Researcher: The surface this antibody Fv covers on a SpoVG family protein from Chakrabartyella piscis spans several strands, their adjoining loops and part of a helix.

The target sequence is MKIDVKIGDIRENANPKAYATAVLDNCFVVSGIRILNGKHGDFVAMPSYKNSKGEYTDYCHPITKEFKKEFNSAILEAFEQKQLQSLEHEEAPNWSQQQTM

The starting design is VH: EVKLVESGGDLVKPGGSLKLSCAASGFTFSKFDMSWVRQTPDKRLEWVATINPDGSGTYYPDSVKGRFTISRDNAKNTLYLQMSSLKSEDTAMYYCAREHEPPTESFGYWGQGTTVTVSS VL: DIELTQSPSSLTVTAGEKVTMSCKSSQSLSYPDYDEVFLTWYQQKPGQPPKLLIYWADERLSGVPDRFTGSGSGRDFTLTISSVQAEDLAVYYCQNYFYDIYTFGAGTKLELK

Backbone model:
Amino acid sequence: MKIDVKIGDIRENANPKAYATAVLDNCFVVSGIRILNGKHGDFVAMPSYKNSKGEYTDYCHPITKEFKKEFNSAILEAFEQKQLQSLEHEEAPNWSQQQTM
Amino acid sequence: EVKLVESGGDLVKPGGSLKLSCAASGFTFSKFDMSWVRQTPDKRLEWVATINPDGSGTYYPDSVKGRFTISRDNAKNTLYLQMSSLKSEDTAMYYCAREHEPPTESFGYWGQGTTVTVSS
Amino acid sequence: DIELTQSPSSLTVTAGEKVTMSCKSSQSLSYPDYDEVFLTWYQQKPGQPPKLLIYWADERLSGVPDRFTGSGSGRDFTLTISSVQAEDLAVYYCQNYFYDIYTFGAGTKLELK
Repeated sequence: MKIDVKIGDIRENANPKAYATAVLDNCFVVSGIRILNGKHGDFVAMPSYKNSKGEYTDYCHPITKEFKKEFNSAILEAFEQKQLQSLEHEEAPNWSQQQTM
Repeated sequence: EVKLVESGGDLVKPGGSLKLSCAASGFTFSKFDMSWVRQTPDKRLEWVATINPDGSGTYYPDSVKGRFTISRDNAKNTLYLQMSSLKSEDTAMYYCAREHEPPTESFGYWGQGTTVTVSS
Repeated sequence: DIELTQSPSSLTVTAGEKVTMSCKSSQSLSYPDYDEVFLTWYQQKPGQPPKLLIYWADERLSGVPDRFTGSGSGRDFTLTISSVQAEDLAVYYCQNYFYDIYTFGAGTKLELK
């Protein structure tokens, strides 16, 4: 399955770190995907709603273990790529990081 | 040192309005979510509002949505809470708070609070 | 809405005793498919704002004594003080973040005999 991911604006000191949109096989869009930073690193939360009992329920989710892994990896890889691009294109080059590490 | 100083608390009648301020220093204010958290007389803590760093996103619980507006002025390092249609249930100590870094969704820094009393 | 129930509402203990207090959620606080939770413990002394102790359920903030231990997952969380000291007299609050909403428990008051 083809997964095309668009990462929104990255937030420096907040959760969600960013929102994502995924297009599946060029024919189905999942929007409102959250990327959060937790204890064990960045992770993906599906778009969710509060049901009539006040409980949070996903609008949609992968139903197989294999696709869940593929989907989450595609989101996180796209996020990492955009995060790296943001650091490389900072307005002022950081000479001290290159020399002090 | 992170420092948060609230002001503007007062005695108001039900249905009234009040604007709170929080002066921030000791950190780059424009890089952080900022929040208001209140403590009612029975000592319960309640989250009131959060605003993201550039002010483009605001978040509220249902109890204050539509009556309270959080805002910020990054040039002045100041957080605001505009309260309207005040009720007796809004009587509380109002704290300005900043999240812990990295974002653990925990309030790591608090001011000393400003007291709002809603009474006839 | 998510509710956090803290128990007991108050405790009276002797200095040096071990104390355990509970925070229970009306629903699981773990994000689906991840062992990730945003549960926080605060200490509040009279006349002071709350002070952060523990985040991510079990991670002590730098400078918090190691006698404070957080644990739990899903719906059930605990704060343990292994040997209570006089300066630990306070109200302890749990708090969660889940899908953009912050919720606090009602607190547990710790007193010494």

Modeller: The structures and binding effects discussed here are computed predictions, not laboratory measurements. Numbering runs sequentially along each chain. Binder residues carry a VH or VL label, and all others belong to the target.

Researcher: What happens with glycine in place of VL Asp33, in CDR-L1?

Modeller: Predicted binding is essentially unchanged. The aspartate forms a salt bridge with target Lys68, on the helix, whereas glycine hardly reaches it. That charge pair appears dispensable. The starting sequence remains the working design.

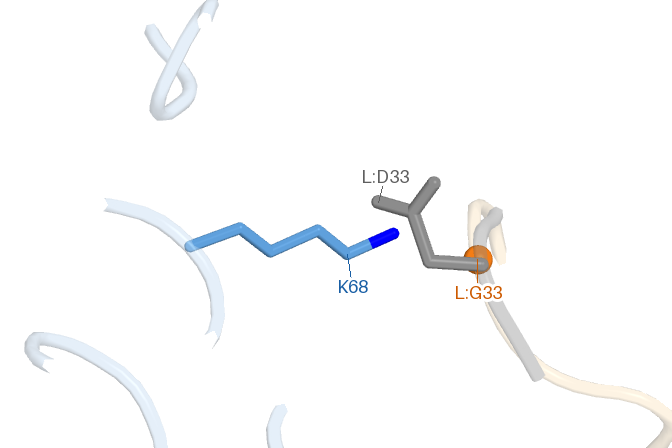
Glycine in place of VL Asp33 beside target Lys68, with the old side chain gray, the new residue orange and the target blue. Each close-up shows one of several predicted models, with close polar atoms joined by dashes; a bond that most other predictions lack is treated as absent in the text.

Researcher: And alanine in place of VL Phe98 with valine in place of VL Tyr99, in CDR-L3?

Modeller: Computed binding goes down, so neither is kept. Both rings lie against target Tyr56. Alanine only grazes it, while valine keeps that contact but loses Arg34 and Ser48. The salt bridge from VL Asp100 to Arg34 also disappears. Smaller side chains probably cover these strands less well.

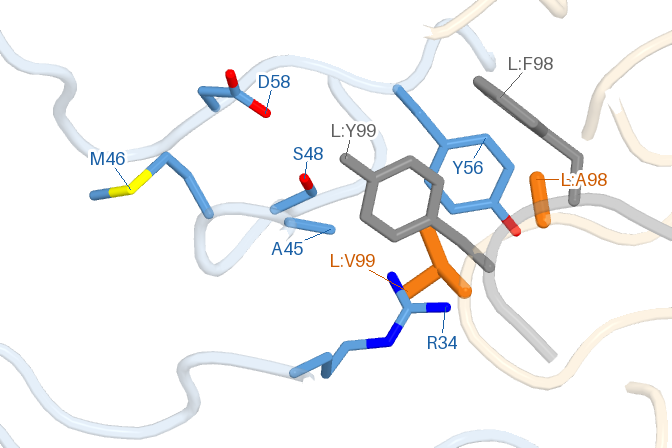
Alanine in place of VL Phe98 and valine in place of VL Tyr99, near target Arg34, Ser48 and Tyr56.

Researcher: What about tryptophan in place of VL Tyr34, in CDR-L1?

Modeller: Predicted binding is improved, and this becomes the working design. Tyrosine rests against target Phe43 and Val44 and hydrogen bonds to Asn72. Tryptophan lies against all of them and hydrogen bonds to the Val44 backbone instead. Its larger ring plausibly fills the space between strand and helix better.

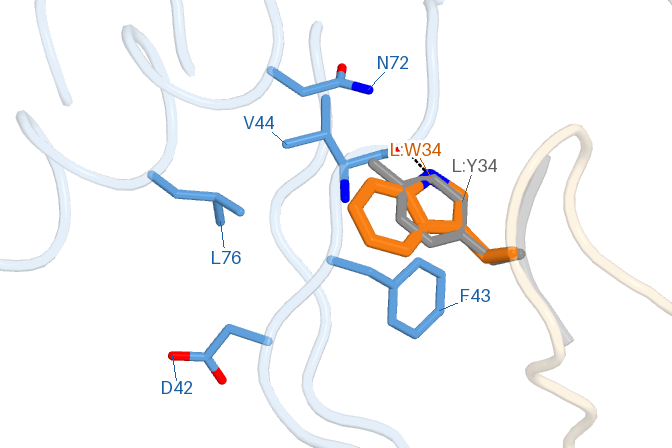
Tryptophan in place of VL Tyr34, with target Phe43, Val44 and Asn72.

Researcher: How about threonine in place of VH Asp33, in CDR-H1, and tryptophan in place of VH Tyr59, in CDR-H2?

Modeller: Computed binding stays about level, and the pair is set aside. Threonine trades contact with target Ala14 for a hydrogen bond to the Asn13 backbone. Tyrosine only skims Arg11 and Tyr19, and tryptophan finds no lasting partner. Hydrogen bonds to the Asn15 backbone are lost elsewhere, perhaps offsetting any gain.

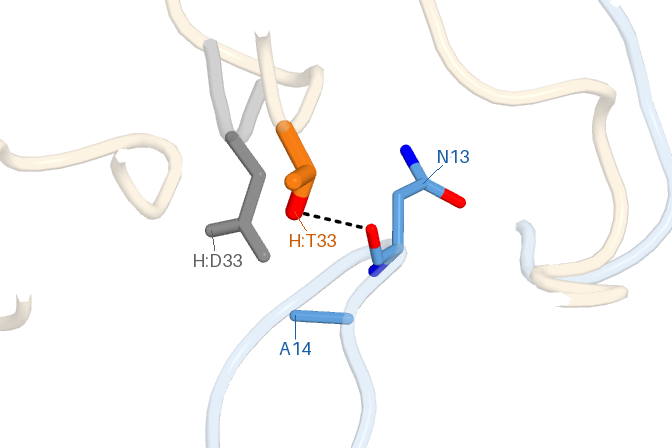
Threonine in place of VH Asp33, beside target Asn13 and Ala14.

Researcher: The next step has aspartate in place of VH Pro53, in CDR-H2, and phenylalanine in place of VH Pro103, in CDR-H3. What follows?

Modeller: The pair is predicted to boost binding, and both join the working design. Phenylalanine keeps proline's contacts with target Asn13 and Ala14 and spreads onto Asn15, Lys17 and Asn37, though a backbone hydrogen bond to Asn15 goes. Aspartate brushes Arg11 from a previously unengaged position, and neighbouring VH Asn52 gains a hydrogen bond to that arginine. The ring's reach is a plausible cause, but this step cannot separate the replacements.

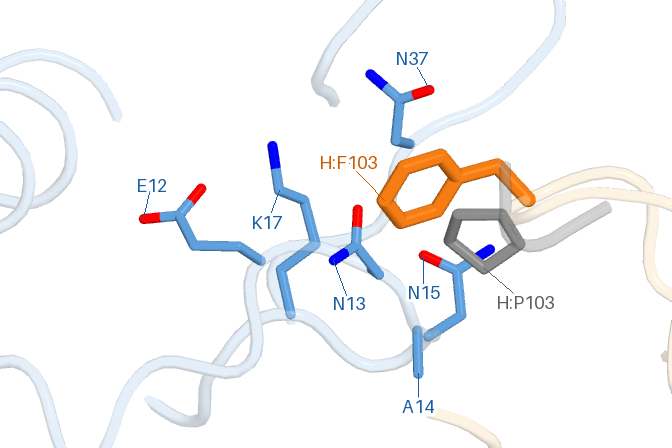
Phenylalanine in place of VH Pro103, with target Asn13, Ala14, Asn15, Lys17 and Asn37.

Researcher: And valine in place of VH Pro102 with asparagine in place of VH Phe103?

Modeller: Computed binding goes down sharply, and both are discarded. Valine leaves proline's spot against target Asn13 and only grazes Asn37, while asparagine holds none of the ring's contacts steadily. VH Thr104 now meets Asn13 and Ala14, apparently a poor substitute for the lost coverage.

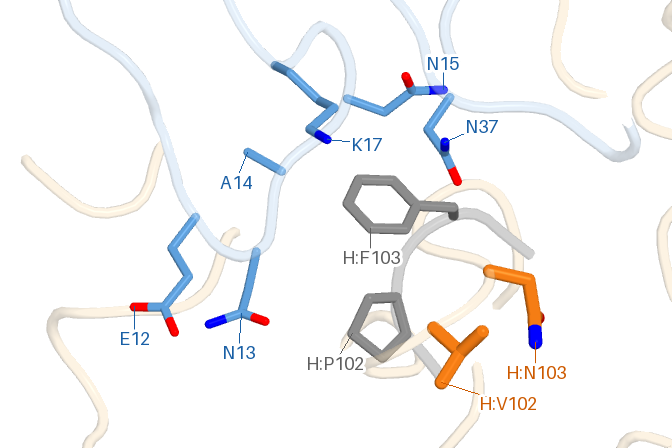
Valine in place of VH Pro102 and asparagine in place of VH Phe103, near target Asn13, Ala14 and Asn37.

Researcher: What does tryptophan in place of VL Glu36 do in CDR-L1?

Modeller: It is predicted to diminish binding, so glutamate stays. Either residue touches target Gly38, His40 and Phe43, but only glutamate hydrogen bonds to the His40 side chain and the backbone of Lys39 and His40. This loop seems to favor a hydrogen bond acceptor, which tryptophan's ring does not supply.

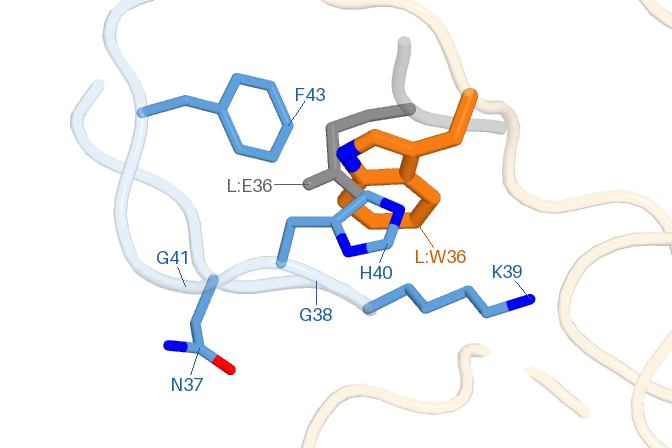
Tryptophan in place of VL Glu36, beside target Gly38, Lys39, His40 and Phe43.

Researcher: And methionine in place of VL Glu59, in CDR-L2?

Modeller: Predicted binding hardly moves, and the working design stands. Methionine still lies along target Lys39 but cannot form glutamate's salt bridge. VL Asp58 also pairs with that lysine, which may cushion the loss.

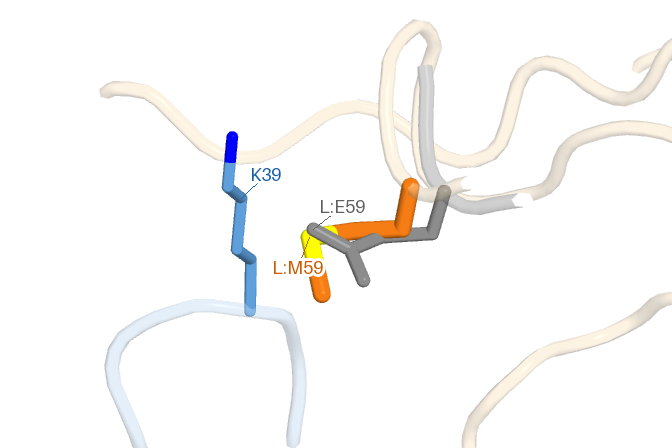
Methionine in place of VL Glu59, next to target Lys39.

Researcher: What about proline in place of VH Phe103 together with glutamine in place of VL Trp34?

Modeller: Predicted binding is greatly reduced, so both rings stay. Proline reaches only target Asn13 and Ala14. Glutamine keeps the Phe43 contact and the hydrogen bond to the Val44 backbone, but no longer fits against Val44 and Asn72. Losing aromatic surface at both sites probably explains the drop.

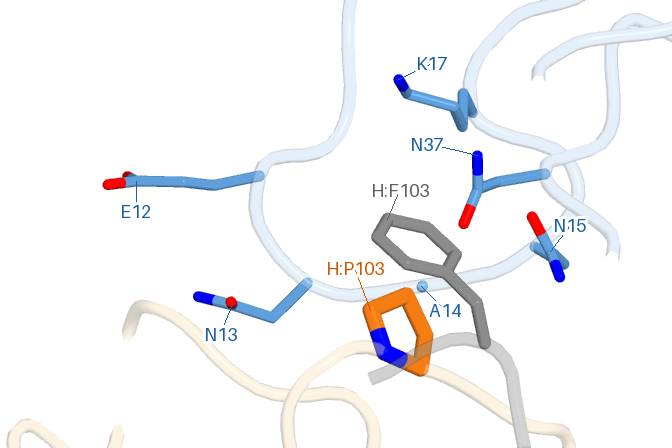
Proline in place of VH Phe103, with target Asn13, Ala14, Asn15, Lys17 and Asn37.

Researcher: How does glycine in place of VL Asp33 fare alongside tyrosine in place of VL Phe98?

Modeller: Computed binding goes up, and both are carried forward. Glycine again gives up the salt bridge to target Lys68, and tyrosine sits against Tyr56 as phenylalanine does. Glycine alone is neutral in the starting design, which hints at the tyrosine or the combination, but the contacts do not explain the gain.

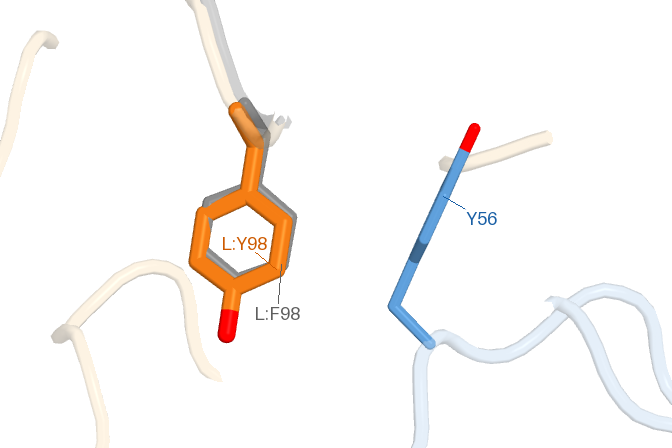
Tyrosine in place of VL Phe98, beside target Tyr56.

Researcher: And serine in place of VL Phe38, in CDR-L1?

Modeller: That replacement reduces predicted binding and is dropped. Phenylalanine covers target Gly38 and Phe43, while serine makes no lasting contact. A short polar side chain probably cannot span the gap to this patch.

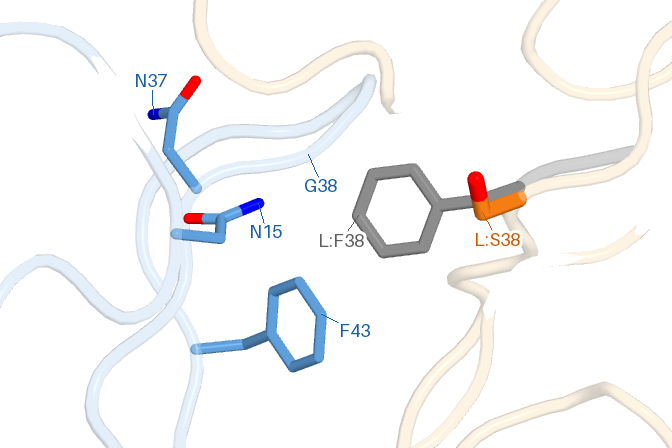
Serine in place of VL Phe38, near target Gly38 and Phe43.

Researcher: What comes of lysine in place of VH Pro102 and tyrosine in place of VL Trp34?

Modeller: Computed binding goes down steeply, and neither is kept. Lysine loses proline's contact with target Asn13, and neighbouring VH Phe103 comes away from Asn13, Ala14 and Asn15. Tyrosine still touches Phe43 and Val44, but meets Asn72 through a hydrogen bond rather than close packing. Proline's rigidity may help position VH Phe103, although tyrosine, already the less favored ring at its site, probably shares the cost.

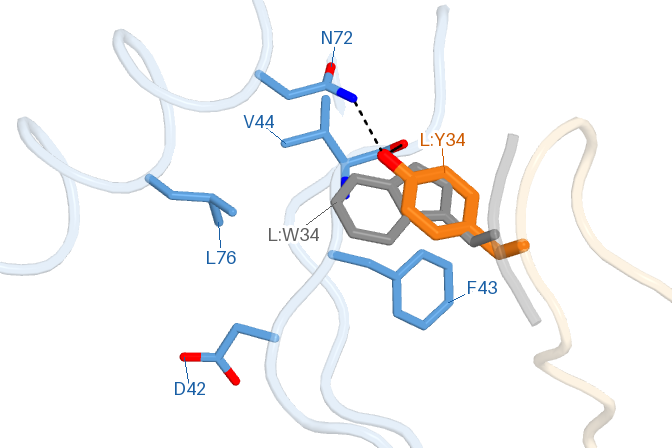
Tyrosine in place of VL Trp34, with target Phe43, Val44 and Asn72.

Researcher: How about threonine in place of VL Asp58, in CDR-L2, with alanine in place of VL Ile101, in CDR-L3?

Modeller: Predicted binding is about the same, so the working design stays. A hydrogen bond to target Lys39 replaces the salt bridge and may partly compensate for it. Alanine, like isoleucine, only skims Tyr56.

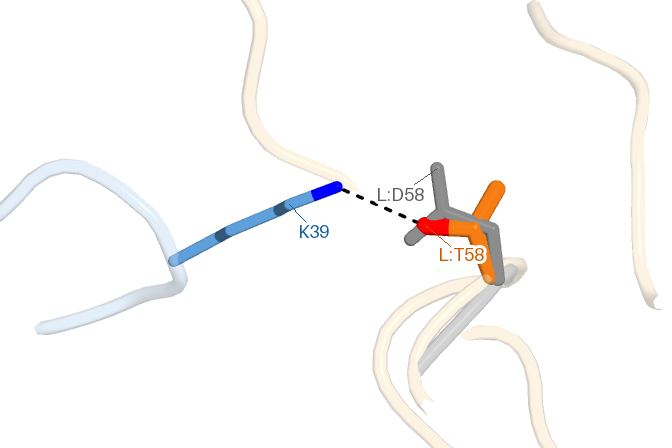
Threonine in place of VL Asp58, beside target Lys39.

Researcher: And threonine in place of VL Asp58 with asparagine in place of VL Asp100, in CDR-L3?

Modeller: This pair is predicted to diminish binding and is set aside. Threonine again hydrogen bonds to target Lys39. Asparagine loses the salt bridge to Arg34, retaining only faint contact with it, Pro16 and Tyr19. Since threonine is tolerated in the previous step, the lost charge opposite Arg34 is the likelier cause, though asparagine is not tested alone.

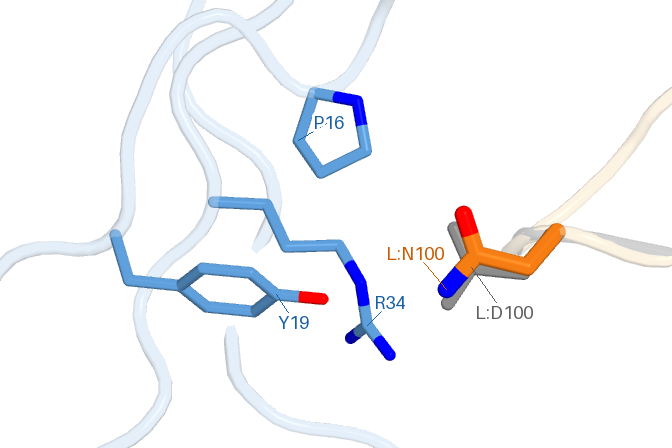
Asparagine in place of VL Asp100, near target Pro16, Tyr19 and Arg34.

Researcher: What about tyrosine in place of VL Phe38?

Modeller: Computed binding holds roughly steady, and phenylalanine remains. Tyrosine preserves the contacts with target Gly38 and Phe43 and adds hydrogen bonds to Asn15 and the Asn37 backbone. Those bonds may only repay the cost of stripping water from the hydroxyl. Taken with serine, this suggests the ring is what matters.

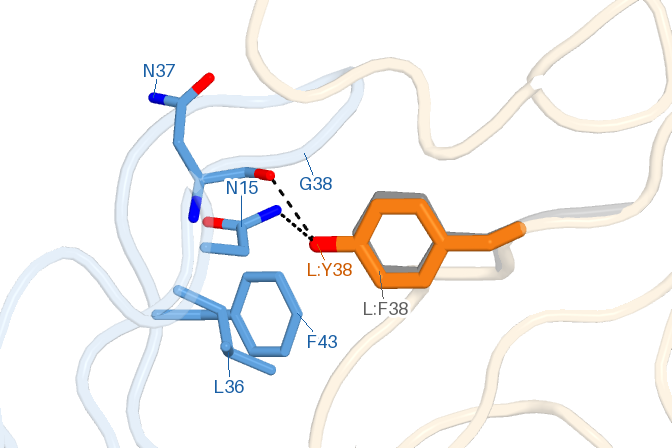
Tyrosine in place of VL Phe38, with target Asn15, Asn37, Gly38 and Phe43.

Researcher: And proline in place of VH Phe103 on its own?

Modeller: Predicted binding is reduced, so phenylalanine is retained. Proline touches target Asn13 and Ala14 but misses Asn15, Lys17 and Asn37, and VH Pro102 slips off Asn13. With VH Asp53 still present, this step shows that the phenylalanine itself contributes, probably through its wider coverage.

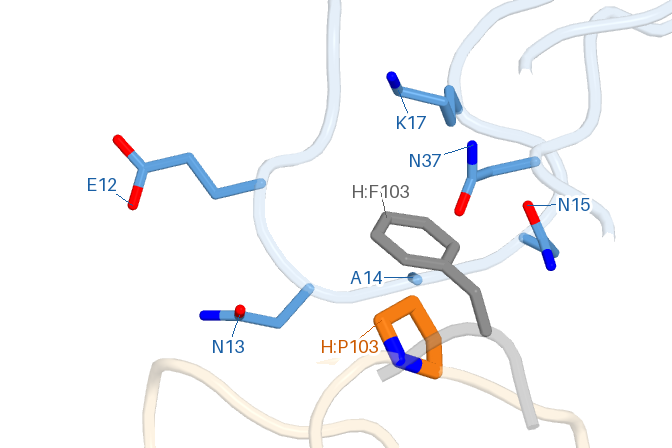
Proline in place of VH Phe103, near target Asn13, Ala14, Asn15, Lys17 and Asn37.

Researcher: Which design comes out best overall?

Modeller: The working design, whose predicted binding is greatly improved over the start, with a confidently modelled interface. It carries VH Asp53, VH Phe103, VL Gly33, VL Trp34 and VL Tyr98.

Its sequence is VH: EVKLVESGGDLVKPGGSLKLSCAASGFTFSKFDMSWVRQTPDKRLEWVATINDDGSGTYYPDSVKGRFTISRDNAKNTLYLQMSSLKSEDTAMYYCAREHEPFTESFGYWGQGTTVTVSS VL: DIELTQSPSSLTVTAGEKVTMSCKSSQSLSYPGWDEVFLTWYQQKPGQPPKLLIYWADERLSGVPDRFTGSGSGRDFTLTISSVQAEDLAVYYCQNYYYDIYTFGAGTKLELK

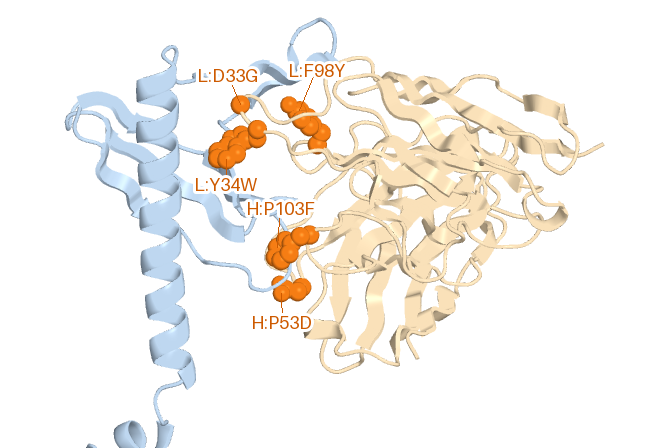
The final complex, with the target pale blue, the binder pale orange and side chains that differ from the start as orange spheres.

Researcher: So what does this target want from a binder?

Modeller: The predictions favor broad aromatic coverage: VH Phe103 across the target's Asn13 loop, VL Trp34 between Val44 and Asn72, and phenylalanine or tyrosine at VL position 38 over Gly38 and Phe43. Paired replacements also support keeping rings at VL positions 98 and 99, against Tyr56, and proline at VH position 102.

Among polar contacts, they favor VL Glu36 accepting hydrogen bonds from the Lys39 and His40 loop, and probably VL Asp100 opposite Arg34. The salt bridge to Lys68 looks expendable, as does either one to Lys39 taken singly. The changes to avoid, by these predictions, are trading the interface rings for smaller or nonaromatic side chains and giving up those well-placed carboxylates for bulk or a neutral amide.